# Swaps in a minibinder against adenylylsulfate kinase

The target is a bacterial adenylylsulfate kinase: MVIWIVGLSGTGKTTLATHVVEQIRQLNGKVVLLDGDVIRTLFGNDVDHTINGRLKNAERLSVLTKFLADQGIHVVAAVLSIFPEWRRWNRENIPDYSEVYLKASMQTLLRRDIKDLYAKAIKGEILNVVGVDIPFPEPVNPELVIENDIDLVDFQELTARIMNIAAVQKALGNA

The starting binder is: MPVDFDDDAEVARRLRAAEDDADDIFGSPGNRRVARQLLAFFFRNGIDPLSPEAKELFRKLFR

Predicted complex (target, then binder):
């Protein structure tokens, strides 16, 4: 089973994914946490953060995720996921696939902007930032949308919502 | 024979054999370093990287 957590940088997607992985392991599930940095490191950091580099990384992430799932390993991915064609490929090719959209406004991301990522990108001081100079096409039909525009985040509550997705319950034996 | 992923000596032996067989999949010294990381990742997760399915994955991802 695959949980594909989609969100811009600064939404807390990796932290949320870590909580979800912990819950799956408490249920004796075999699970791997993937993100873009894990994939980049596994492939020797041979691609950059341009759109072309991100496309190659997106292919690697989706194809590896399918392979792991086919081996009976659950996958929780914390991803930007900026290519609708790869999200469509995931739905068509990965059994028990669920998308979770961790949504935050640009205003919230600017308020939280640790290390001034978005501020520098808006000023043109850095390039290849998704949500600024690279488009972020939102998920069309995610199984769950989490609005994360509040300053206090209850990851236990958010994790419980993800764990209650029908496909997740089915894969973990709680159909 | 199924791989015993809890036997450190068997895992180490199979990792060395997989690295020796990697030339037909990866082809270059840079790709061999990446292969070691991917092979170790697969062994940690109880996956035989020499299975036909894993070899097909590697060919797809390194072309």
């Amino acid at each position: 089973m695959v949980i594909w957590i989609v969100g811009l940088s600064g939404t807390g997607k990796t932290t949320l994914a870590t909580h979800v992985v912990e819950q799956i392991r408490q249920l004796n599930g075999k699970v791997v946490l993937l993100d873009g940095d894990v994939i980049r490191t596994l492939f020797g950091n041979d691609v950059d953060h341009t759109i072309n580099g991100r496309l190659k990384n997106a292919e690697r992430l989706s194809v590896l995720t399918k392979f792991l799932a086919d081996q009976g390993i659950h996958v929780v991915a914390a991803v930007l996921s900026i290519f609708p064609e790869w999200r469509r490929w995931n739905r068509e090719n990965i059994p028990d696939y669920s998308e979770v959209y961790l949504k935050a406004s640009m205003q919230t991301l600017l308020r939280r902007d640790i290390k001034d990522l978005y501020a520098k990108a808006i000023k043109g001081e850095i390039l290849n930032v998704v949500g600024v100079d690279i488009p972020f096409p939102e998920p069309v039909n995610p199984e769950l949308v989490i609005e994360n525009d509040i300053d206090l985040v209850d990851f236990q509550e958010l994790t419980a919502r993800i764990m209650n997705i029908a496909a997740v319950q089915k894969a973990l034996g709680n159909a | 024979m199924p791989v015993d992923f809890d036997d450190d000596a068997e895992v180490a032996r199979r990792l060395r054999a997989a690295e020796d067989d990697a030339d037909d999949i990866f082809g270059s010294p840079g790709n061999r370093r990446v292969a070691r990381q991917l092979l170790a990742f697969f062994f940690r997760n109880g996956i035989d990287p020499l299975s036909p399915e894993a070899k097909e994955l590697f060919r797809k991802l390194f072309r």

All structures and binding changes described here are computed predictions, not measurements.

Trial 1. L57M/L61R/F62E alters binder helix 3, where L57 touches target V63 and F67, L61 touches target F43, R60 and V63, and F62 rests on target F43. Predicted affinity falls sharply, and the starting binder remains the working design. No reliable pose emerges, plausibly because two charges now face a largely hydrophobic surface.

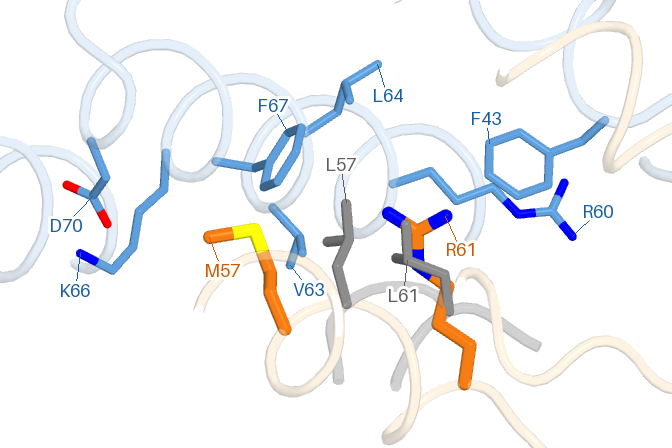
L61R and L57M near target F43, R60, V63 and F67, with old side chains gray, new ones orange and target residues blue. Each close-up shows one of several predicted models, with close polar atoms joined by dashes; a bond that most other predictions lack is treated as absent in the text.

Trial 2. L38A/F42G/N45Q changes binder helix 2. L38 contacts target L42 and F43, F42 contacts target L64 and F67, and N45 meets target V32 and makes a backbone hydrogen bond with target K30. The set is predicted to be very damaging and is dropped. The binder has no convincing placement; lost nonpolar surface and a helix-loosening glycine may both contribute.

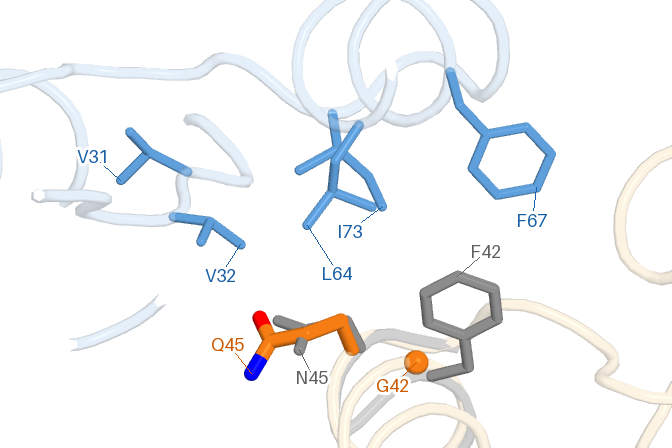
N45Q and F42G overlaid on the earlier pose, near target V32, L64 and F67.

Trial 3. F42Y/A54W enlarges two binder residues that lie against target F67, with F42 also reaching target L64. The modelled interaction gets much weaker, so neither swap stays. The pose is uncertain, but there may be too little room around F67 for the added bulk.

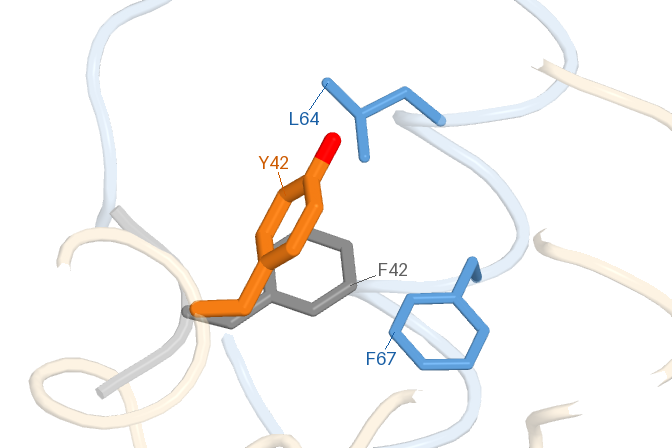
F42Y overlaid on the earlier pose, beside target L64 and F67.

Trial 4. I47E/E53N replaces the binder's loop residue I47, which sits on target F67 and I73, and E53, which only grazes target F67 and Q71. The pair is predicted to weaken binding greatly and is discarded. No dependable complex forms, perhaps because a carboxylate is costly to bury between nonpolar side chains.

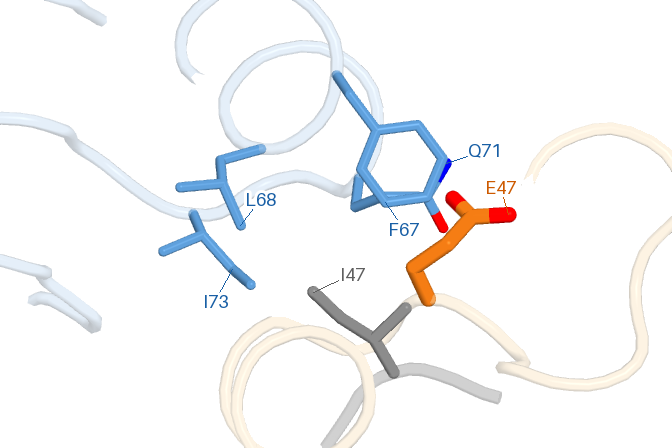
I47E overlaid on the earlier pose, among target F67, L68, Q71 and I73.

Trial 5. V34A/F42L shrinks two residues in binder helix 2: V34, on target F43, and F42, on target L64 and F67. Predicted affinity rises, and this becomes the working design. Binder A34 still meets target F43, while binder L42 retains only target F67. Binder L38 loses its packing on target L42 and F43, but binder Q37 now leans on target L42 and hydrogen-bonds to the target backbone at T41 and L42. The smaller side chains may let the helix settle differently, though neither can be credited alone.

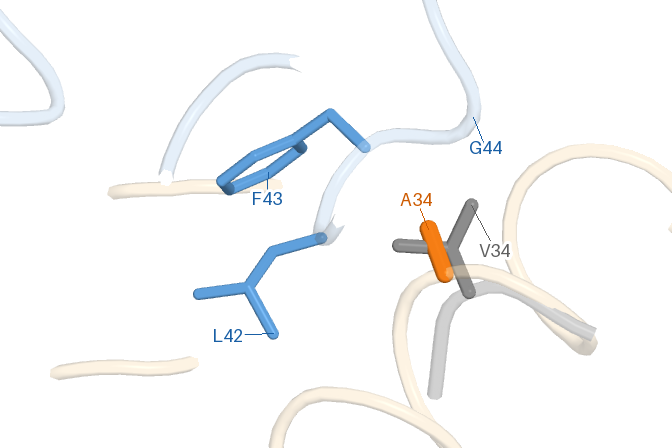
V34A beside target L42, F43 and G44.

Trial 6. A34F/N45E/L61V changes binder A34, on target F43; N45, at target K30 and V32; and L61, on target F43, R60 and V63. The combination is predicted to be highly damaging and is set aside. With no trustworthy pose, one can only suspect that phenylalanine crowds position 34 or that valine is too short at 61.

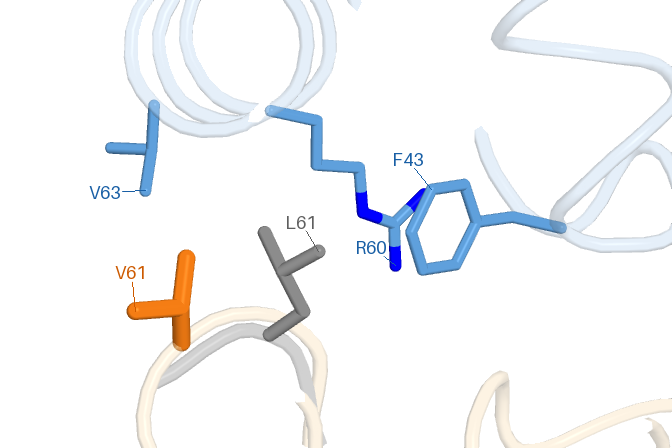
L61V near target F43, R60 and V63.

Trial 7. F41W/L57Y/F62L involves binder F41, now nestled among target V32, L34, L42, L64 and L68; L57, on target V63, L64 and F67; and F62, on target F43. Predicted affinity drops steeply, leaving the working design unchanged. The binder cannot be placed reliably, and the larger rings at 41 and 57 may overfill their sites.

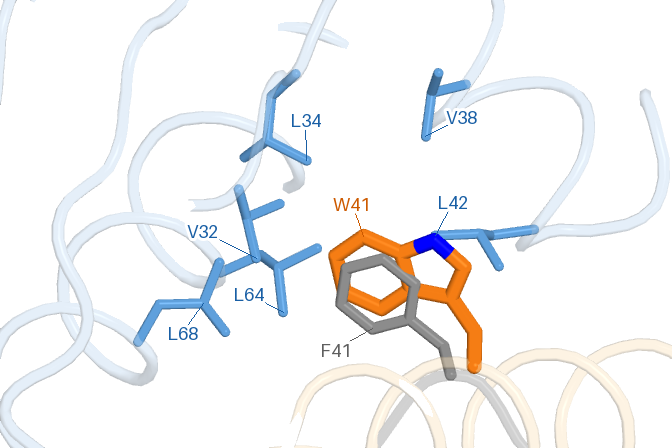
F41W among target V32, L34, L42, L64 and L68.

Trial 8. R33E/L38I/I47V alters binder R33, which has no stable target contact; L38, which now just brushes target L42 and L64; and I47, on target F67, Q71 and I73. The modelled interaction gets far weaker, and the swaps are dropped. No clear pose results. Valine may not reach far enough, although the charge reversal or isoleucine's branching in the helix could also matter.

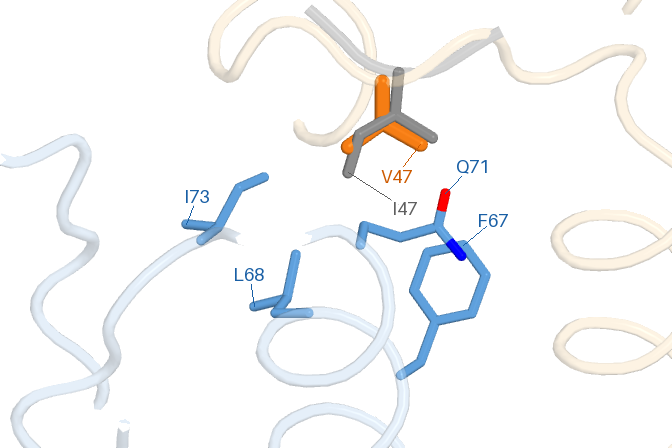
I47V near target F67, Q71 and I73.

Trial 9. E53F/L61Y puts rings into binder helix 3, where E53 skims target F67 and Q71 and L61 contacts target F43, R60 and V63. This is predicted to weaken binding severely and is not kept. The placement is unreliable. Arginine, valine and tyrosine at 61 have all accompanied large losses, suggesting that leucine's shape suits the site, though none was tried alone.

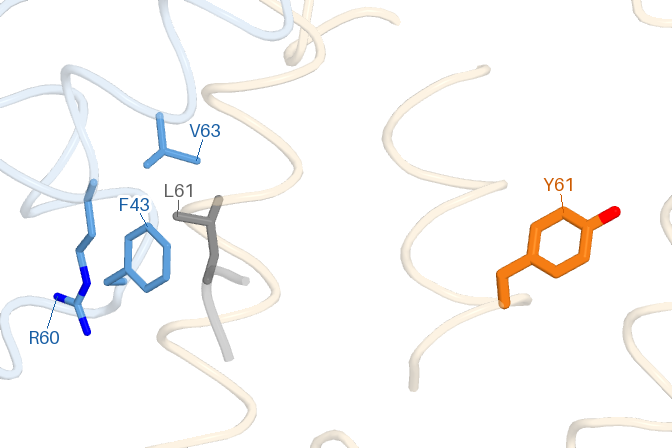
L61Y overlaid on the earlier pose, near target F43, R60 and V63.

Trial 10. F43R/K60E changes the binder's own F43, which has no lasting target contact, and K60, which lies against target V63. The pair is predicted to be advantageous and joins the working design. Binder R43 makes no steady contact either, E60 still touches target V63, and binder Q37 loses its hydrogen bond to target T41. These contacts do not explain the gain.

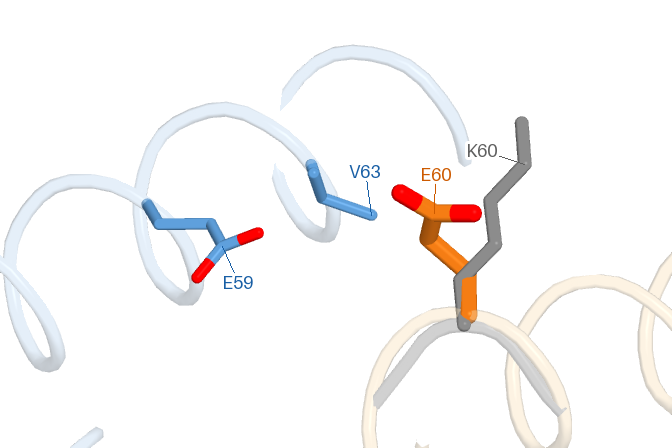
K60E near target E59 and V63.

Trial 11. F41H/F62L replaces binder F41, in the pocket of target V32, L34, L42, L64 and L68, and F62, on target F43. Predicted affinity falls a long way, so both phenylalanines stay. No credible pose is found. Histidine is probably too polar for this pocket, though F62L also featured in trial 7 and may share the blame.

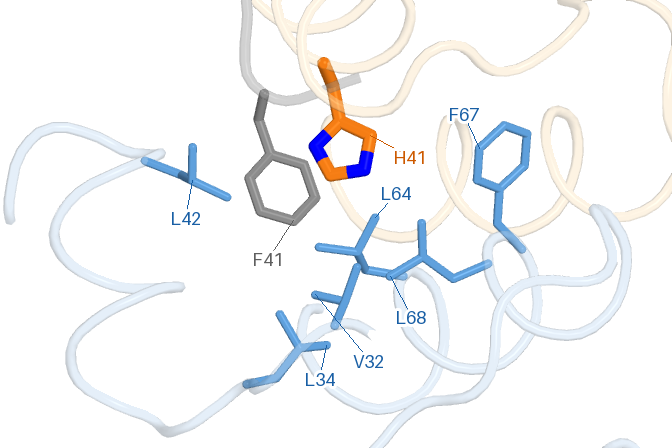
F41H overlaid on the earlier pose, among target V32, L34, L42, L64 and L68.

Trial 12. F41Y/L57H changes binder F41 in that same pocket and L57, on target V63, L64 and F67. The swaps are predicted to be very damaging and are discarded. The complex is again ill-defined; each swap brings a polar group to a surface that offers few hydrogen-bond partners.

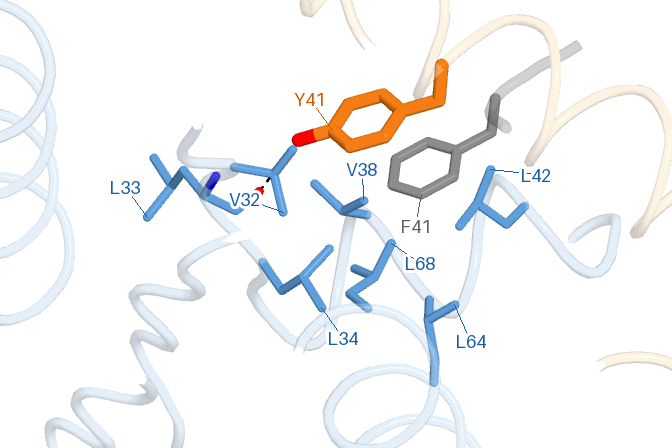
F41Y among target V32, L34, L42, L64 and L68.

Trial 13. A34K/L38N alters binder A34, on target F43, and L38, lightly touching target L42 and L64. The modelled interaction gets much weaker, and the working design stands. There is no firm pose. Like phenylalanine earlier, lysine may be too large at 34, while asparagine tends to destabilize helices.

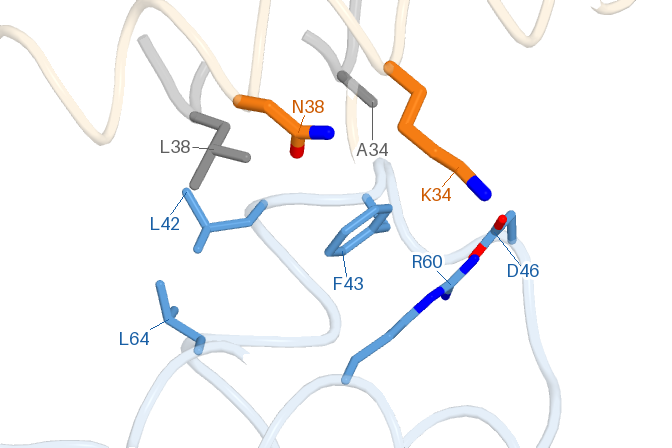
L38N and A34K overlaid on the earlier pose, near target L42, F43 and L64.

Trial 14. L38Q/I47V/F62Y revisits binder L38, at the fringe of target L42 and L64; I47, on target F67, Q71 and I73; and F62, on target F43. The set is predicted to weaken binding greatly and is dropped. No dependable placement emerges. I47V recurs from trial 8, which makes it a suspect, but both trials also replace L38.

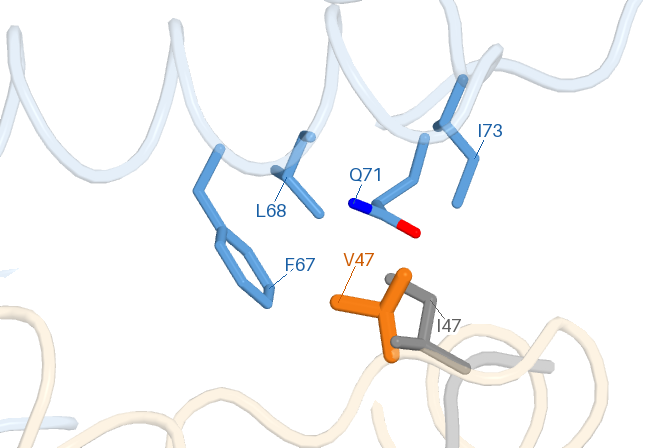
I47V beside target F67, L68, Q71 and I73.

Trial 15. A54V/L57I changes binder A54, on target F67, and L57, on target V63, L64 and F67. Predicted affinity falls, less drastically than in the previous trial, and the pair is not kept. V54 retains target F67, but I57 loses target L64. Binder F41 also loses L64 and binder Q37 stops packing on target L42, while binder L38 and E53 gain target L64 and F67, respectively. The beta-branched side chains seem to shift the helices into a poorer fit.

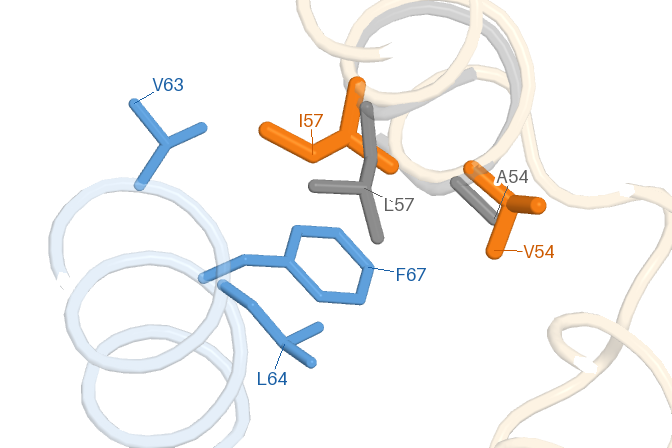
L57I and A54V against target V63, L64 and F67.

Trial 16. G30E/Q37R/E53A alters binder G30, which makes no steady contact; Q37, which rests on target L42 and hydrogen-bonds to its backbone; and E53, which grazes target F67 and Q71. The modelled interaction gets stronger, and all three swaps enter the working design. R37 keeps both interactions, A53 still only grazes, and E30 makes no steady contact. The contacts leave the gain unexplained, though all three new residues generally favor helices more than those they replace.

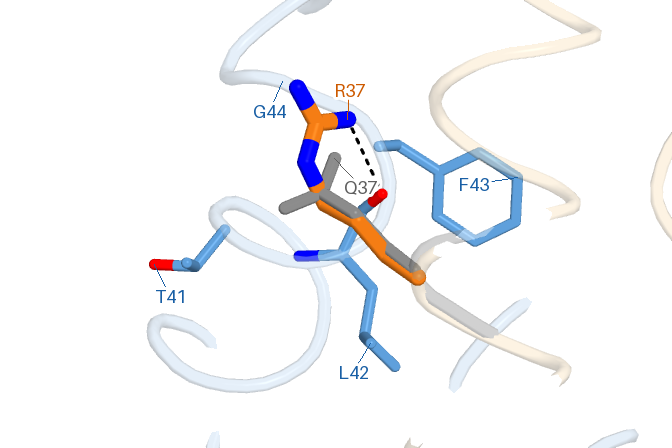
Q37R beside target T41, L42, F43 and G44.

Trial 17. I25P/G27A/L57A changes binder I25 in helix 1 and G27 in the following loop, neither in steady contact with the target, plus L57, on target V63, L64 and F67. Predicted affinity falls sharply, and the swaps are dropped. A57 reaches only target F67, binder F41 loses target L34 and L64, and positions 25 and 27 still make no steady contact. Alanine probably leaves a gap, and proline may also distort helix 1.

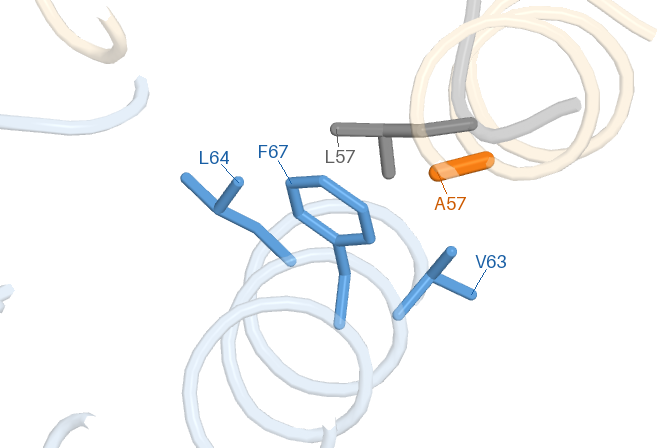
L57A near target V63, L64 and F67.

Trial 18. L39A/F58L trims binder L39 in helix 2 and F58 in helix 3, neither of which holds a target contact. The pair is predicted to be tolerated, with essentially no change, and the working design stays as it is. The new residues make no steady contact either, which probably explains the small effect.

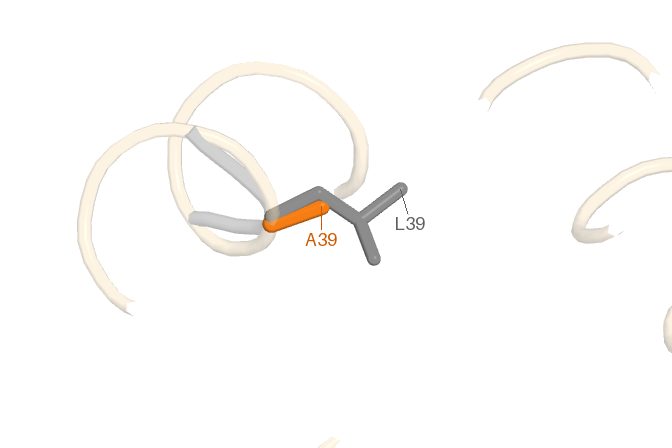
L39A, with no target residue close enough to be drawn.

The best design comes from trial 16 and carries G30E/V34A/Q37R/F42L/F43R/E53A/K60E. Its predicted binding is far stronger than the starting binder's, and its interface is modelled with confidence: MPVDFDDDAEVARRLRAAEDDADDIFGSPENRRAARRLLAFLRRNGIDPLSPAAKELFRELFR

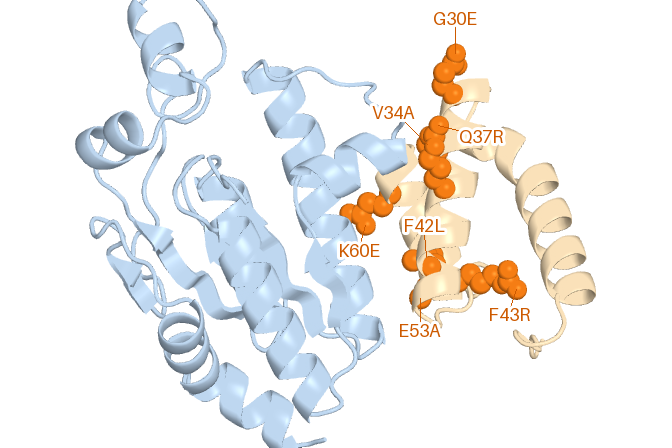
The final complex, with the target pale blue, the binder pale orange and side chains that differ from the start as orange spheres.

The predictions favor a close-fitting, mostly hydrophobic face on this target. Binder F41 fills the pocket of target V32, L34, L42, L64 and L68, with binder N45 alongside on V32. Binder L42, I47, A54 and L57 surround target F67, with L57 also reaching target V63 and L64. Binder A34, L61 and F62 cover target F43. The preferred side chains are phenylalanine at 41 and 62, leucine at 38, 42, 57 and 61, isoleucine at 47, and small alanines at 34 and 54. Polar residues suit the rim, where binder R37 hydrogen-bonds to the backbone of target L42 and binder E60 lies against target V63.

The predictions argue against charges or polar rings in the hydrophobic center, extra bulk at 34, 41 or 54, and shortening 47, 57 or 61. Because every trial combines swaps, these preferences are inferences from the overall pattern.